The target is a helix-turn-helix domain-containing protein from an unclassified Streptomyces.

Target sequence: MPQHVPPGHLDAEQTATLLGITRGNLRILVHRGHLTASGGTDRHPHYRLEDVKALHRERAARSGHADKPERPSASSLDAQVSTV

Starting nanobody binder, numbered sequentially: EVQLVESGGGLVQPGGSLRLSCAASGFTVRNGQLAWFRQAPGKEREGVSGIIIALDVIYYADSVKGRFTISSDNAKNTVYLQMNSLRPEDTAVYYCARVTIPLRRALKYGEADYWGKGTLVTVSS

Predicted structure:
């Protein structure tokens, strides 16, 4: 029986998709300590939803200038991050 | 196969309202990043609103904030754009799209990996 990802957690594929990055980029972020697995195995890690939300918020705030996601412009958007 | 089908466009008077729907298939909207874009004749396509349902993240363009509301119905695998207080400058073809890069960047640059065919919204007296 495959174990589903626990409630309130995400697998690596879900995490990468929701952050808009590749699985490879996710592994780099984890290696650098920006996100820590909450469970699972080395090949099938799980991440807490709240940690992924926090990482998203951090990345959205620190985006680079040339290609940064951007709230204040004619086509700009307000960033909204709320709890689950 | 990923498909996105918009509906709900039409002709409406200034100050009126419309609700656009985007029915998705080939993926689960809760597990993705979804966005609405629009393109008026002779203009560049622009981001309108985006949502990352699982993270409770929503973006709006400044020009529509307070008038438009993005939402979803996960059971129907559908995303909505409620458009209130419509103005003639909201006239455009509206597209639903799935995004695989950071959502805010996609909205800023008008980029997505899957697009619907669009639905026309005309706001005119």
């Amino acid at each position: 029986m495959p174990q589903h990802v626990p409630p309130g957690h995400l697998d690596a594929e879900q995490t990468a998709t929701l952050l808009g990055i590749t699985r490879g980029n996710l592994r780099i972020l984890v290696h650098r300590g920006h996100l820590t697995a909450s469970g699972g195995t080395d090949r099938h890690p799980h991440y807490r939803l709240e940690d992924v939300k926090a990482l998203h918020r951090e990345r959205a705030a620190r985006s680079g200038h040339a290609d940064k996601p951007e709230r204040p412009s004619a086509s700009s958007l307000d960033a909204q991050v709320s709890t689950v | 196969e990923v498909q996105l089908v918009e509906s709900g466009g039409g002709l409406v008077q200034p100050g009126g309202s419309l609700r656009l729907s985007c029915a998705a298939s080939g993926f689960t909207v809760r597990n993705g990043q979804l966005a609405w874009f629009r393109q008026a004749p002779g203009k560049e396509r622009e981001g309108v609103s985006g949502i990352i349902i699982a993270l409770d993240v929503i973006y709006y363009a400044d020009s529509v904030k307070g008038r438009f509301t993005i939402s979803s119905d996960n059971a129907k695998n559908t995303v909505y754009l409620q458009m209130n207080s419509l103005r003639p400058e909201d006239t455009a073809v509206y597209y639903c799209a799935r995004v695989t890069i950071p959502l805010r960047r996609a909205l800023k640059y008008g980029e997505a990996d899957y697009w619907g065919k669009g639905t026309l919204v005309t706001v005119s007296s």

All structures and binding outcomes here are computed predictions, not laboratory measurements.

True or false: Thr100→Asn with Ile101→Leu changes binding very little compared with the starting design. False; predicted binding deteriorates. These CDR3 residues only graze a target loop before and after, position 100 at Gly20 and Ile21, and position 101 at Gly20. The binder shifts, but the contacts do not explain the loss. The starting design remains the incumbent, the best so far.

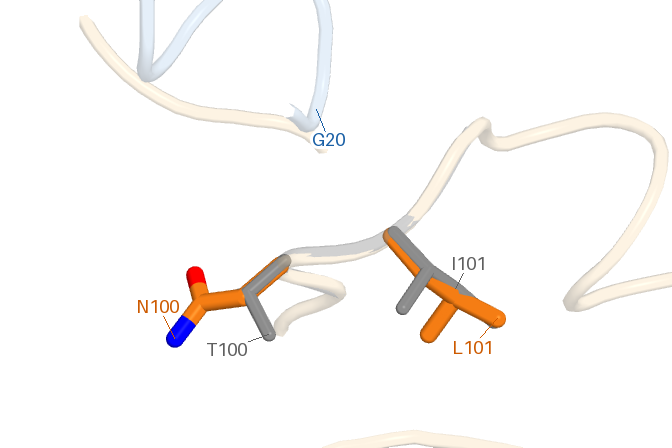
Thr100→Asn and Ile101→Leu near target Gly20, with the old binder laid onto the new pose, old side chains gray, new ones orange and target residues blue. These views use one predicted model apiece and draw its polar contacts as dashes; only those that persist from model to model count as bonds in the text.

What consequence does Arg105→Glu have? Predicted binding becomes stronger. In CDR3, arginine has no steady partner, whereas glutamate hydrogen-bonds to Ser63 on a target helix. The binder repositions, and its Ile58 gains contact with target Ser82. A carboxylate readily accepts a hydrogen bond from a serine hydroxyl, which plausibly explains the gain. Glu105 joins the incumbent.

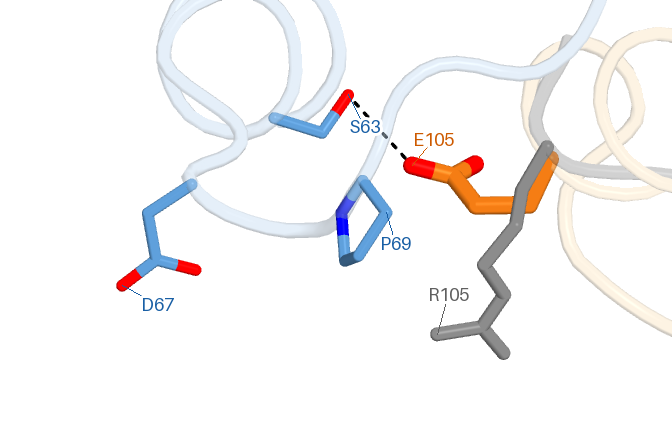
Arg105→Glu with target Ser63, Asp67 and Pro69.

What's the verdict on Asp56→Ser? Strongly unfavorable: predicted binding is much weaker. This CDR2 aspartate forms a salt bridge with target Lys53 and a backbone hydrogen bond with target Ser82. With serine, the binder cannot be placed reliably. Serine is short and neutral, so the lost charge pairing is the likely cause. Asp56 stays.

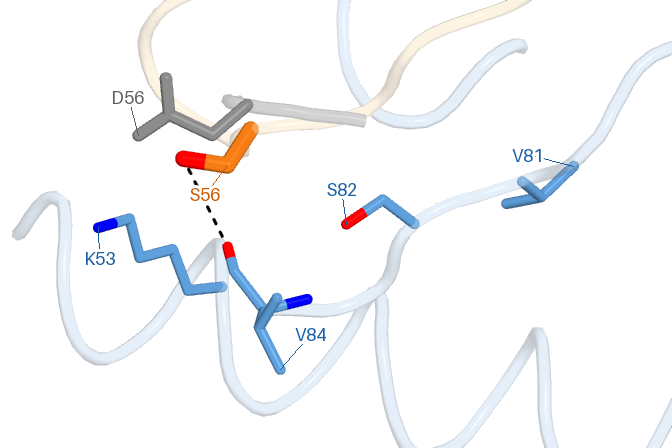
Asp56→Ser with target Lys53, Val81, Ser82 and Val84.

How does Asn31→Phe affect recognition of the target? Predicted recognition improves. The CDR1 asparagine only brushes target Thr17 and Leu18, but phenylalanine rests against Leu10 and Gln14. Its broad, nonpolar ring probably covers surface that the small amide cannot. Binder Pro102 also settles against target Gly20, while Ile58 loses its contact with Ser82. Phe31 is carried forward.

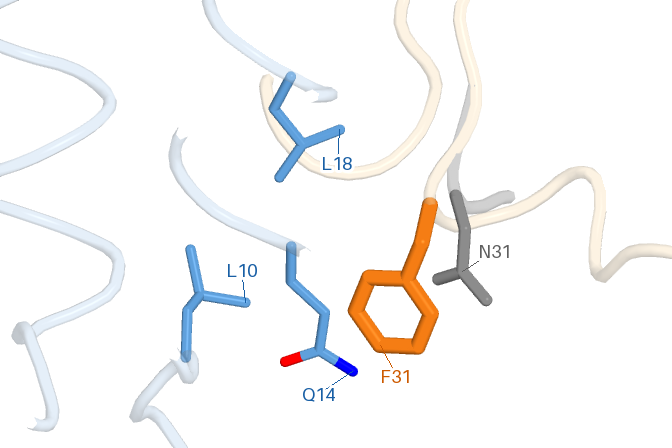
Asn31→Phe with target Leu10, Gln14 and Leu18.

True or false: with Val57→Gly and Ile101→Asn, the binder no longer binds as well as the incumbent. True; it is predicted to bind far less well. Val57 in CDR2 lies against target His56, while Ile101 skims Gly20. The variant has no dependable placement. Glycine removes a contacting side chain and may loosen the loop, but the asparagine could contribute too. Both are discarded.

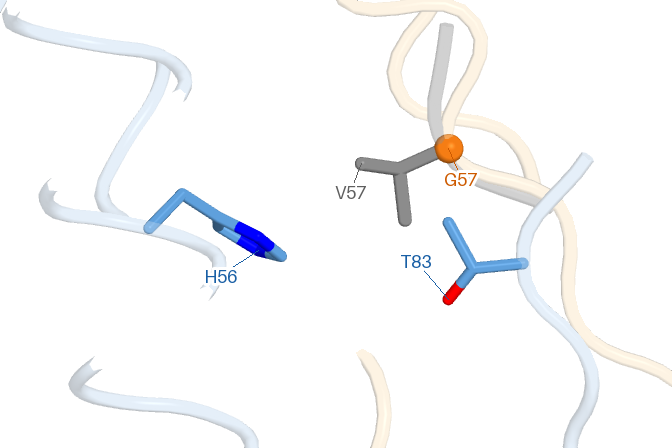
Val57→Gly near target His56 and Thr83, with the variant laid onto the earlier pose.

Does Asp56→Asn with Val57→Ile make this a weaker binder? Yes, much weaker in the prediction. The original CDR2 pair supplies the salt bridge to target Lys53 and the contact with His56, and without it the modelled arrangement becomes uncertain. Asparagine keeps aspartate's shape but, like serine, lacks its charge, again suggesting that the charge matters. The bulkier isoleucine may share the blame. The incumbent stands.

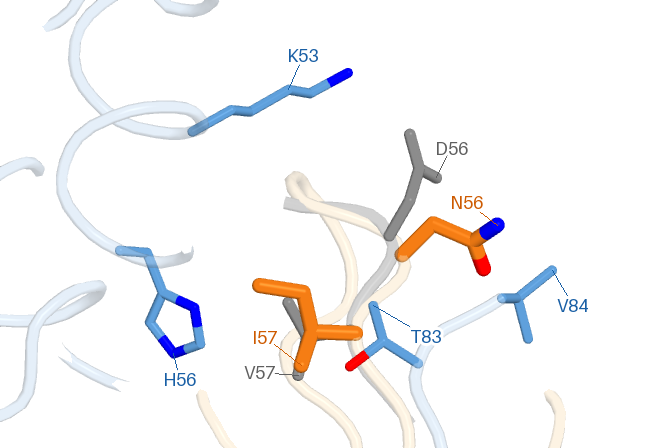
Asp56→Asn and Val57→Ile near target Lys53 and His56, with the variant laid onto the earlier pose.

True or false: Ala54→Gly with Arg104→Pro changes binding very little. False; predicted binding deteriorates sharply. Ala54 in CDR2 sits against target Leu18, and Arg104 in CDR3 lightly touches Ser63 and Gly64. No trustworthy complex emerges for the variant. Glycine gives up a nonpolar contact and proline restricts the backbone, so either could be responsible. Neither is kept.

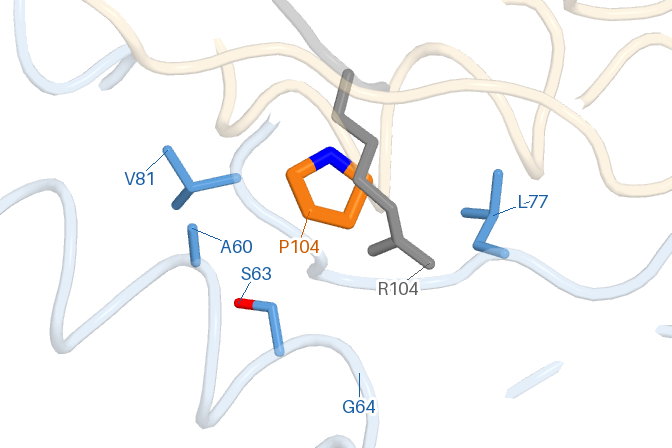
Arg104→Pro with target Ala60, Ser63 and Gly64.

What does Lys108→Arg do to binding? Predicted binding is essentially unchanged. The CDR3 lysine has no consistent target contact in this incumbent, and arginine merely grazes Leu77 as the binder shifts. Keeping the positive charge without finding a real partner apparently offers little. Lys108 remains.

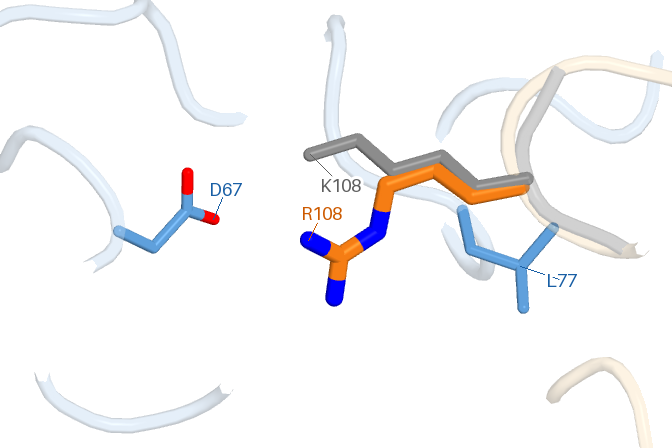
Lys108→Arg near target Asp67 and Leu77, with the old binder laid onto the new pose.

What's the verdict on Leu34→Val with Ala54→Met? Favorable: stronger predicted binding. Position 34 in CDR1 has no steady target contact with either residue. In CDR2, methionine keeps alanine's contact with target Leu18 and also reaches Leu49. Binder Tyr60 gains contact with target Gln80, while Pro102 leaves Gly20. A long, flexible, nonpolar side chain suits the two leucines, though an indirect contribution from valine cannot be excluded. Both mutations enter the incumbent.

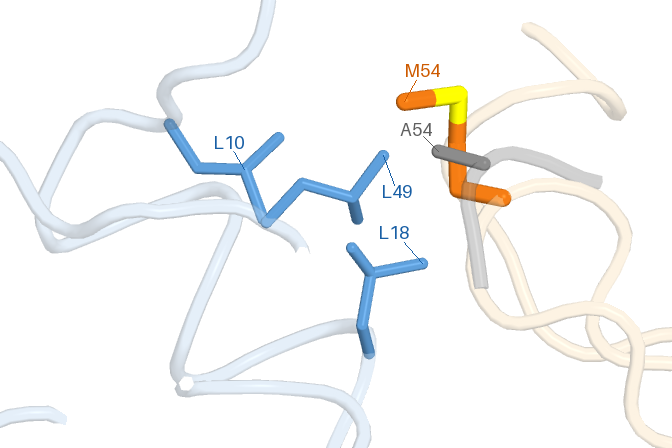
Ala54→Met with target Leu10, Leu18 and Leu49.

How does Thr100→Leu affect recognition? Predicted recognition looks essentially the same. Like threonine, leucine makes only glancing contact with target Gly20 and Ile21. Extra nonpolar bulk probably earns little where there is so little surface within reach. The mutation is not adopted.

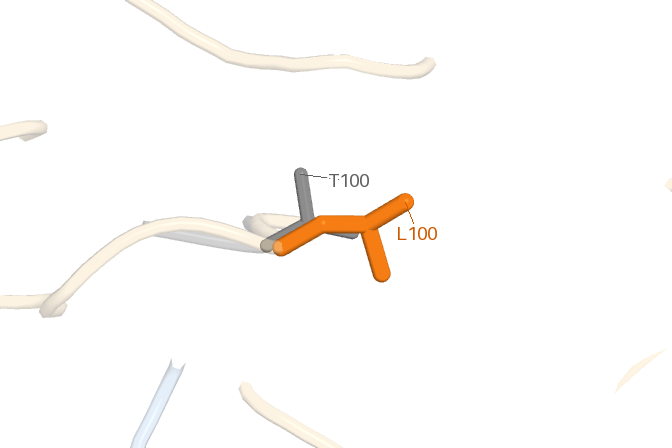
Thr100→Leu, with no target residue close enough to be drawn.

True or false: with Thr100→Leu and Lys108→Arg together, the binder falls behind the incumbent. False; it is predicted to bind about as well. Position 100 still skims target Gly20 and Ile21. Lys108 now rests against target Ala74, whereas arginine only brushes Ser63. The binder shifts, and its Arg104 hydrogen-bonds to the backbone of Ala60. However, binder Ile58 and Tyr60 lose their backbone hydrogen bonds to target Gln80 and Asp78, and Tyr59 leaves Ala79. The gain may offset the losses, and the incumbent holds.

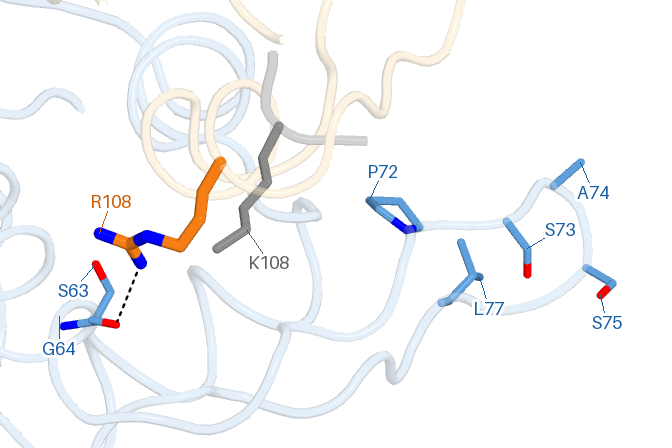
Lys108→Arg with target Ser63, Ala74 and Leu77.

Does Lys108→Arg with Tyr109→Arg weaken the binder? No, predicted binding is about the same. Position 108 trades target Ala74 for faint contacts with Ser63 and Val81, and its CDR3 neighbor 109 loses a light touch on Arg71. The binder moves, giving up the backbone bonds to Gln80 and Asp78 along with Tyr60's contact with Gln80. The contacts do not explain why this costs so little. Neither mutation is retained.

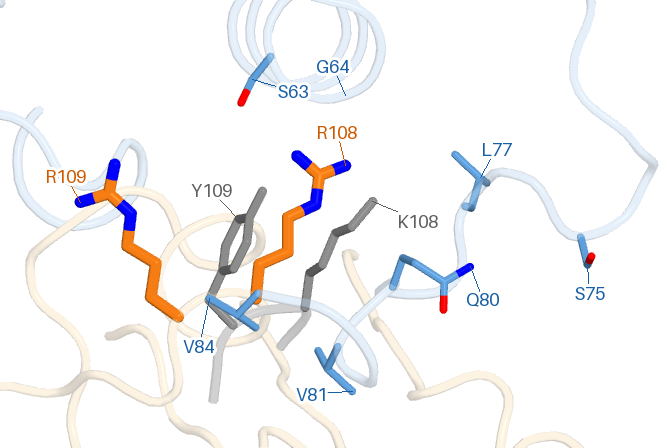
Lys108→Arg and Tyr109→Arg with target Ser63, Leu77 and Val81.

True or false: Arg30→Thr with Lys108→Arg changes binding very little. True, according to the prediction. Position 30 in CDR1 grazes target Leu18 either way, while position 108 leaves Ala74 and finds no steady replacement. The binder shifts again, losing the same backbone bonds and Tyr59's contact with Ala79. A shift has accompanied every Arg108 variant, suggesting that it alters the fit without improving it. The incumbent is unchanged.

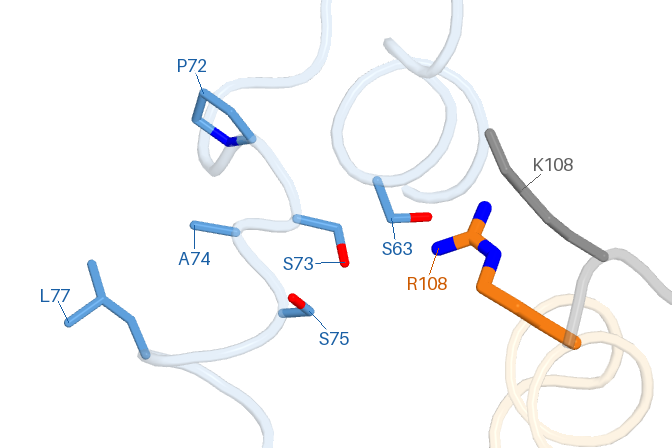
Lys108→Arg with target Ser63, Ala74 and Leu77.

What consequence does Leu55→Pro have? Predicted binding becomes much weaker. This CDR2 leucine nestles among Leu18, Lys53 and His56 on the target's helices. With proline, the model finds no convincing way to seat the binder. Proline lacks leucine's reach and constrains the backbone, so it probably both empties that space and distorts the loop. Leu55 stays.

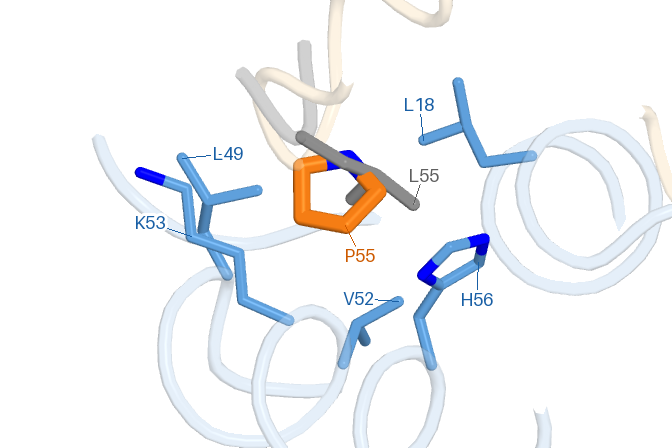
Leu55→Pro near target Leu18, Lys53 and His56, with the variant laid onto the earlier pose.

What's the verdict on Arg104→Leu? Indifferent: no real change in predicted binding. Arginine brushes target Ala60, Leu77 and Ala79, and leucine only Ala60. Binder Tyr59 gains a hydrogen bond to target His56, while the backbone bonds to Gln80 and Asp78 and Tyr60's contact with Gln80 disappear. Arginine's charge therefore seems dispensable here, but leucine brings no advantage and is not kept.

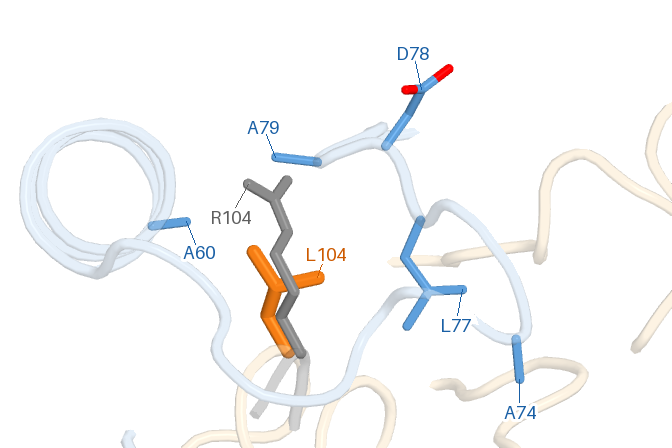
Arg104→Leu with target Ala60, Leu77 and Ala79.

How do Ile52→Leu and Ile101→Val affect recognition? Predicted recognition suffers badly. Ile52 in CDR2 presses against target Leu18 and His56, while Ile101 hardly reaches Gly20. The variant's placement is unreliable. Leucine branches differently and may fit that site poorly. Yet every variant altering Ile101 has also done worse, always alongside another mutation, so the cause remains open. Both isoleucines stay.

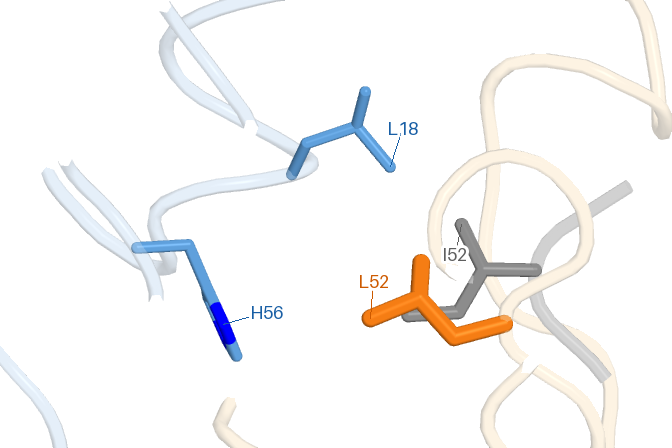
Ile52→Leu with target Leu18 and His56.

True or false: with Tyr109→Arg alone, the binder no longer matches the incumbent. False; it is predicted to bind about as well. Tyrosine's slight contact with target Arg71 disappears, and arginine finds no lasting partner. Binder Tyr60 loses its backbone bond to target Asp78, and Lys65 stops resting against that residue. Position 109 appears peripheral, and the tyrosine is retained.

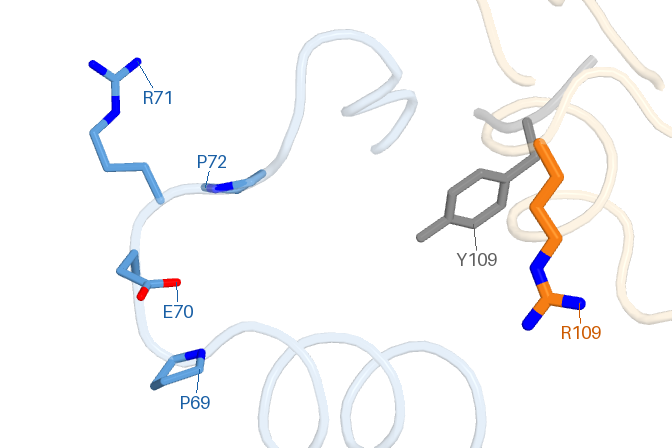
Tyr109→Arg with target Pro69, Glu70, Arg71 and Pro72.

Does Arg30→Thr alone make this a weaker binder? No, predicted binding is essentially unchanged. Both side chains just skim target Leu18, although framework Asp62 no longer lies against target Ser76. Neither arginine's length nor its charge seems important at this edge of the interface. The incumbent stays as it is.

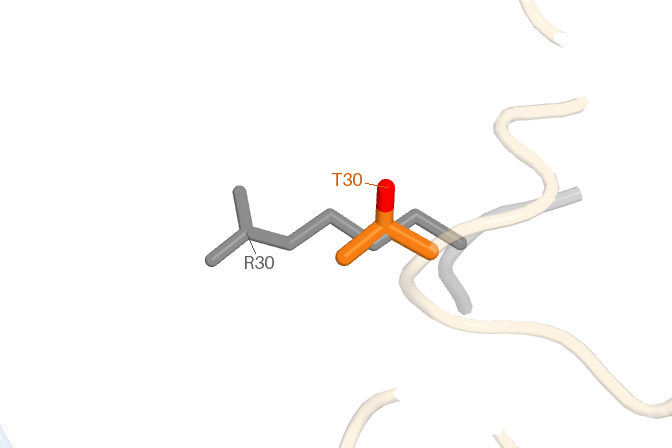
Arg30→Thr, with no target residue close enough to be drawn.

The best design overall carries Asn31→Phe, Leu34→Val, Ala54→Met and Arg105→Glu. It is predicted to bind far better than the starting design, with a confidently modelled interface.

Final sequence: EVQLVESGGGLVQPGGSLRLSCAASGFTVRFGQVAWFRQAPGKEREGVSGIIIMLDVIYYADSVKGRFTISSDNAKNTVYLQMNSLRPEDTAVYYCARVTIPLREALKYGEADYWGKGTLVTVSS

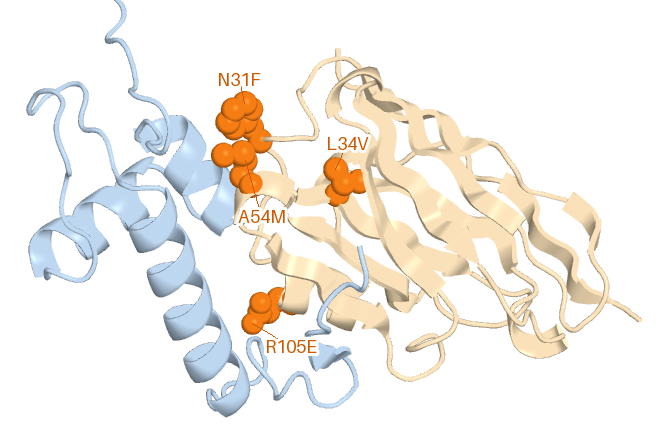
The whole final complex, with the target pale blue, the binder pale orange and side chains that differ from the start as orange spheres.

What does this target want from a binder? The predictions favor a nonpolar CDR2 surface against its helices: Ile52 at target Leu18 and His56, Leu55 among Leu18, Lys53 and His56, and Val57 at His56. They also favor a long nonpolar residue at 54 to reach Leu49, though Met54 is tested only alongside Val34. A negative charge at binder position 56 pairs with target Lys53. Around this core, an aromatic ring at 31 covers target Gln14, and glutamate at 105 offers Ser63 a hydrogen bond.

The interface continues along the target's strand and adjoining loops. Binder Ile58, Tyr60 and Asp62 form backbone bonds with Gln80, Asp78 and Ser76, respectively. Tyr59 meets target Ala79, Leu107 meets Leu77, and Lys65 forms a salt bridge with Asp78. Several of these contacts can lapse at little predicted cost, and the substitutions tried at 30, 108 and 109, like leucine at 100 or 104, gain nothing.

The predictions argue most clearly against neutralizing Asp56 or putting proline at 55. On the less certain evidence of paired mutations, they also discourage glycine at 54 or 57, proline at 104, asparagine at 100, and even conservative replacements of Ile52, Val57 or Ile101.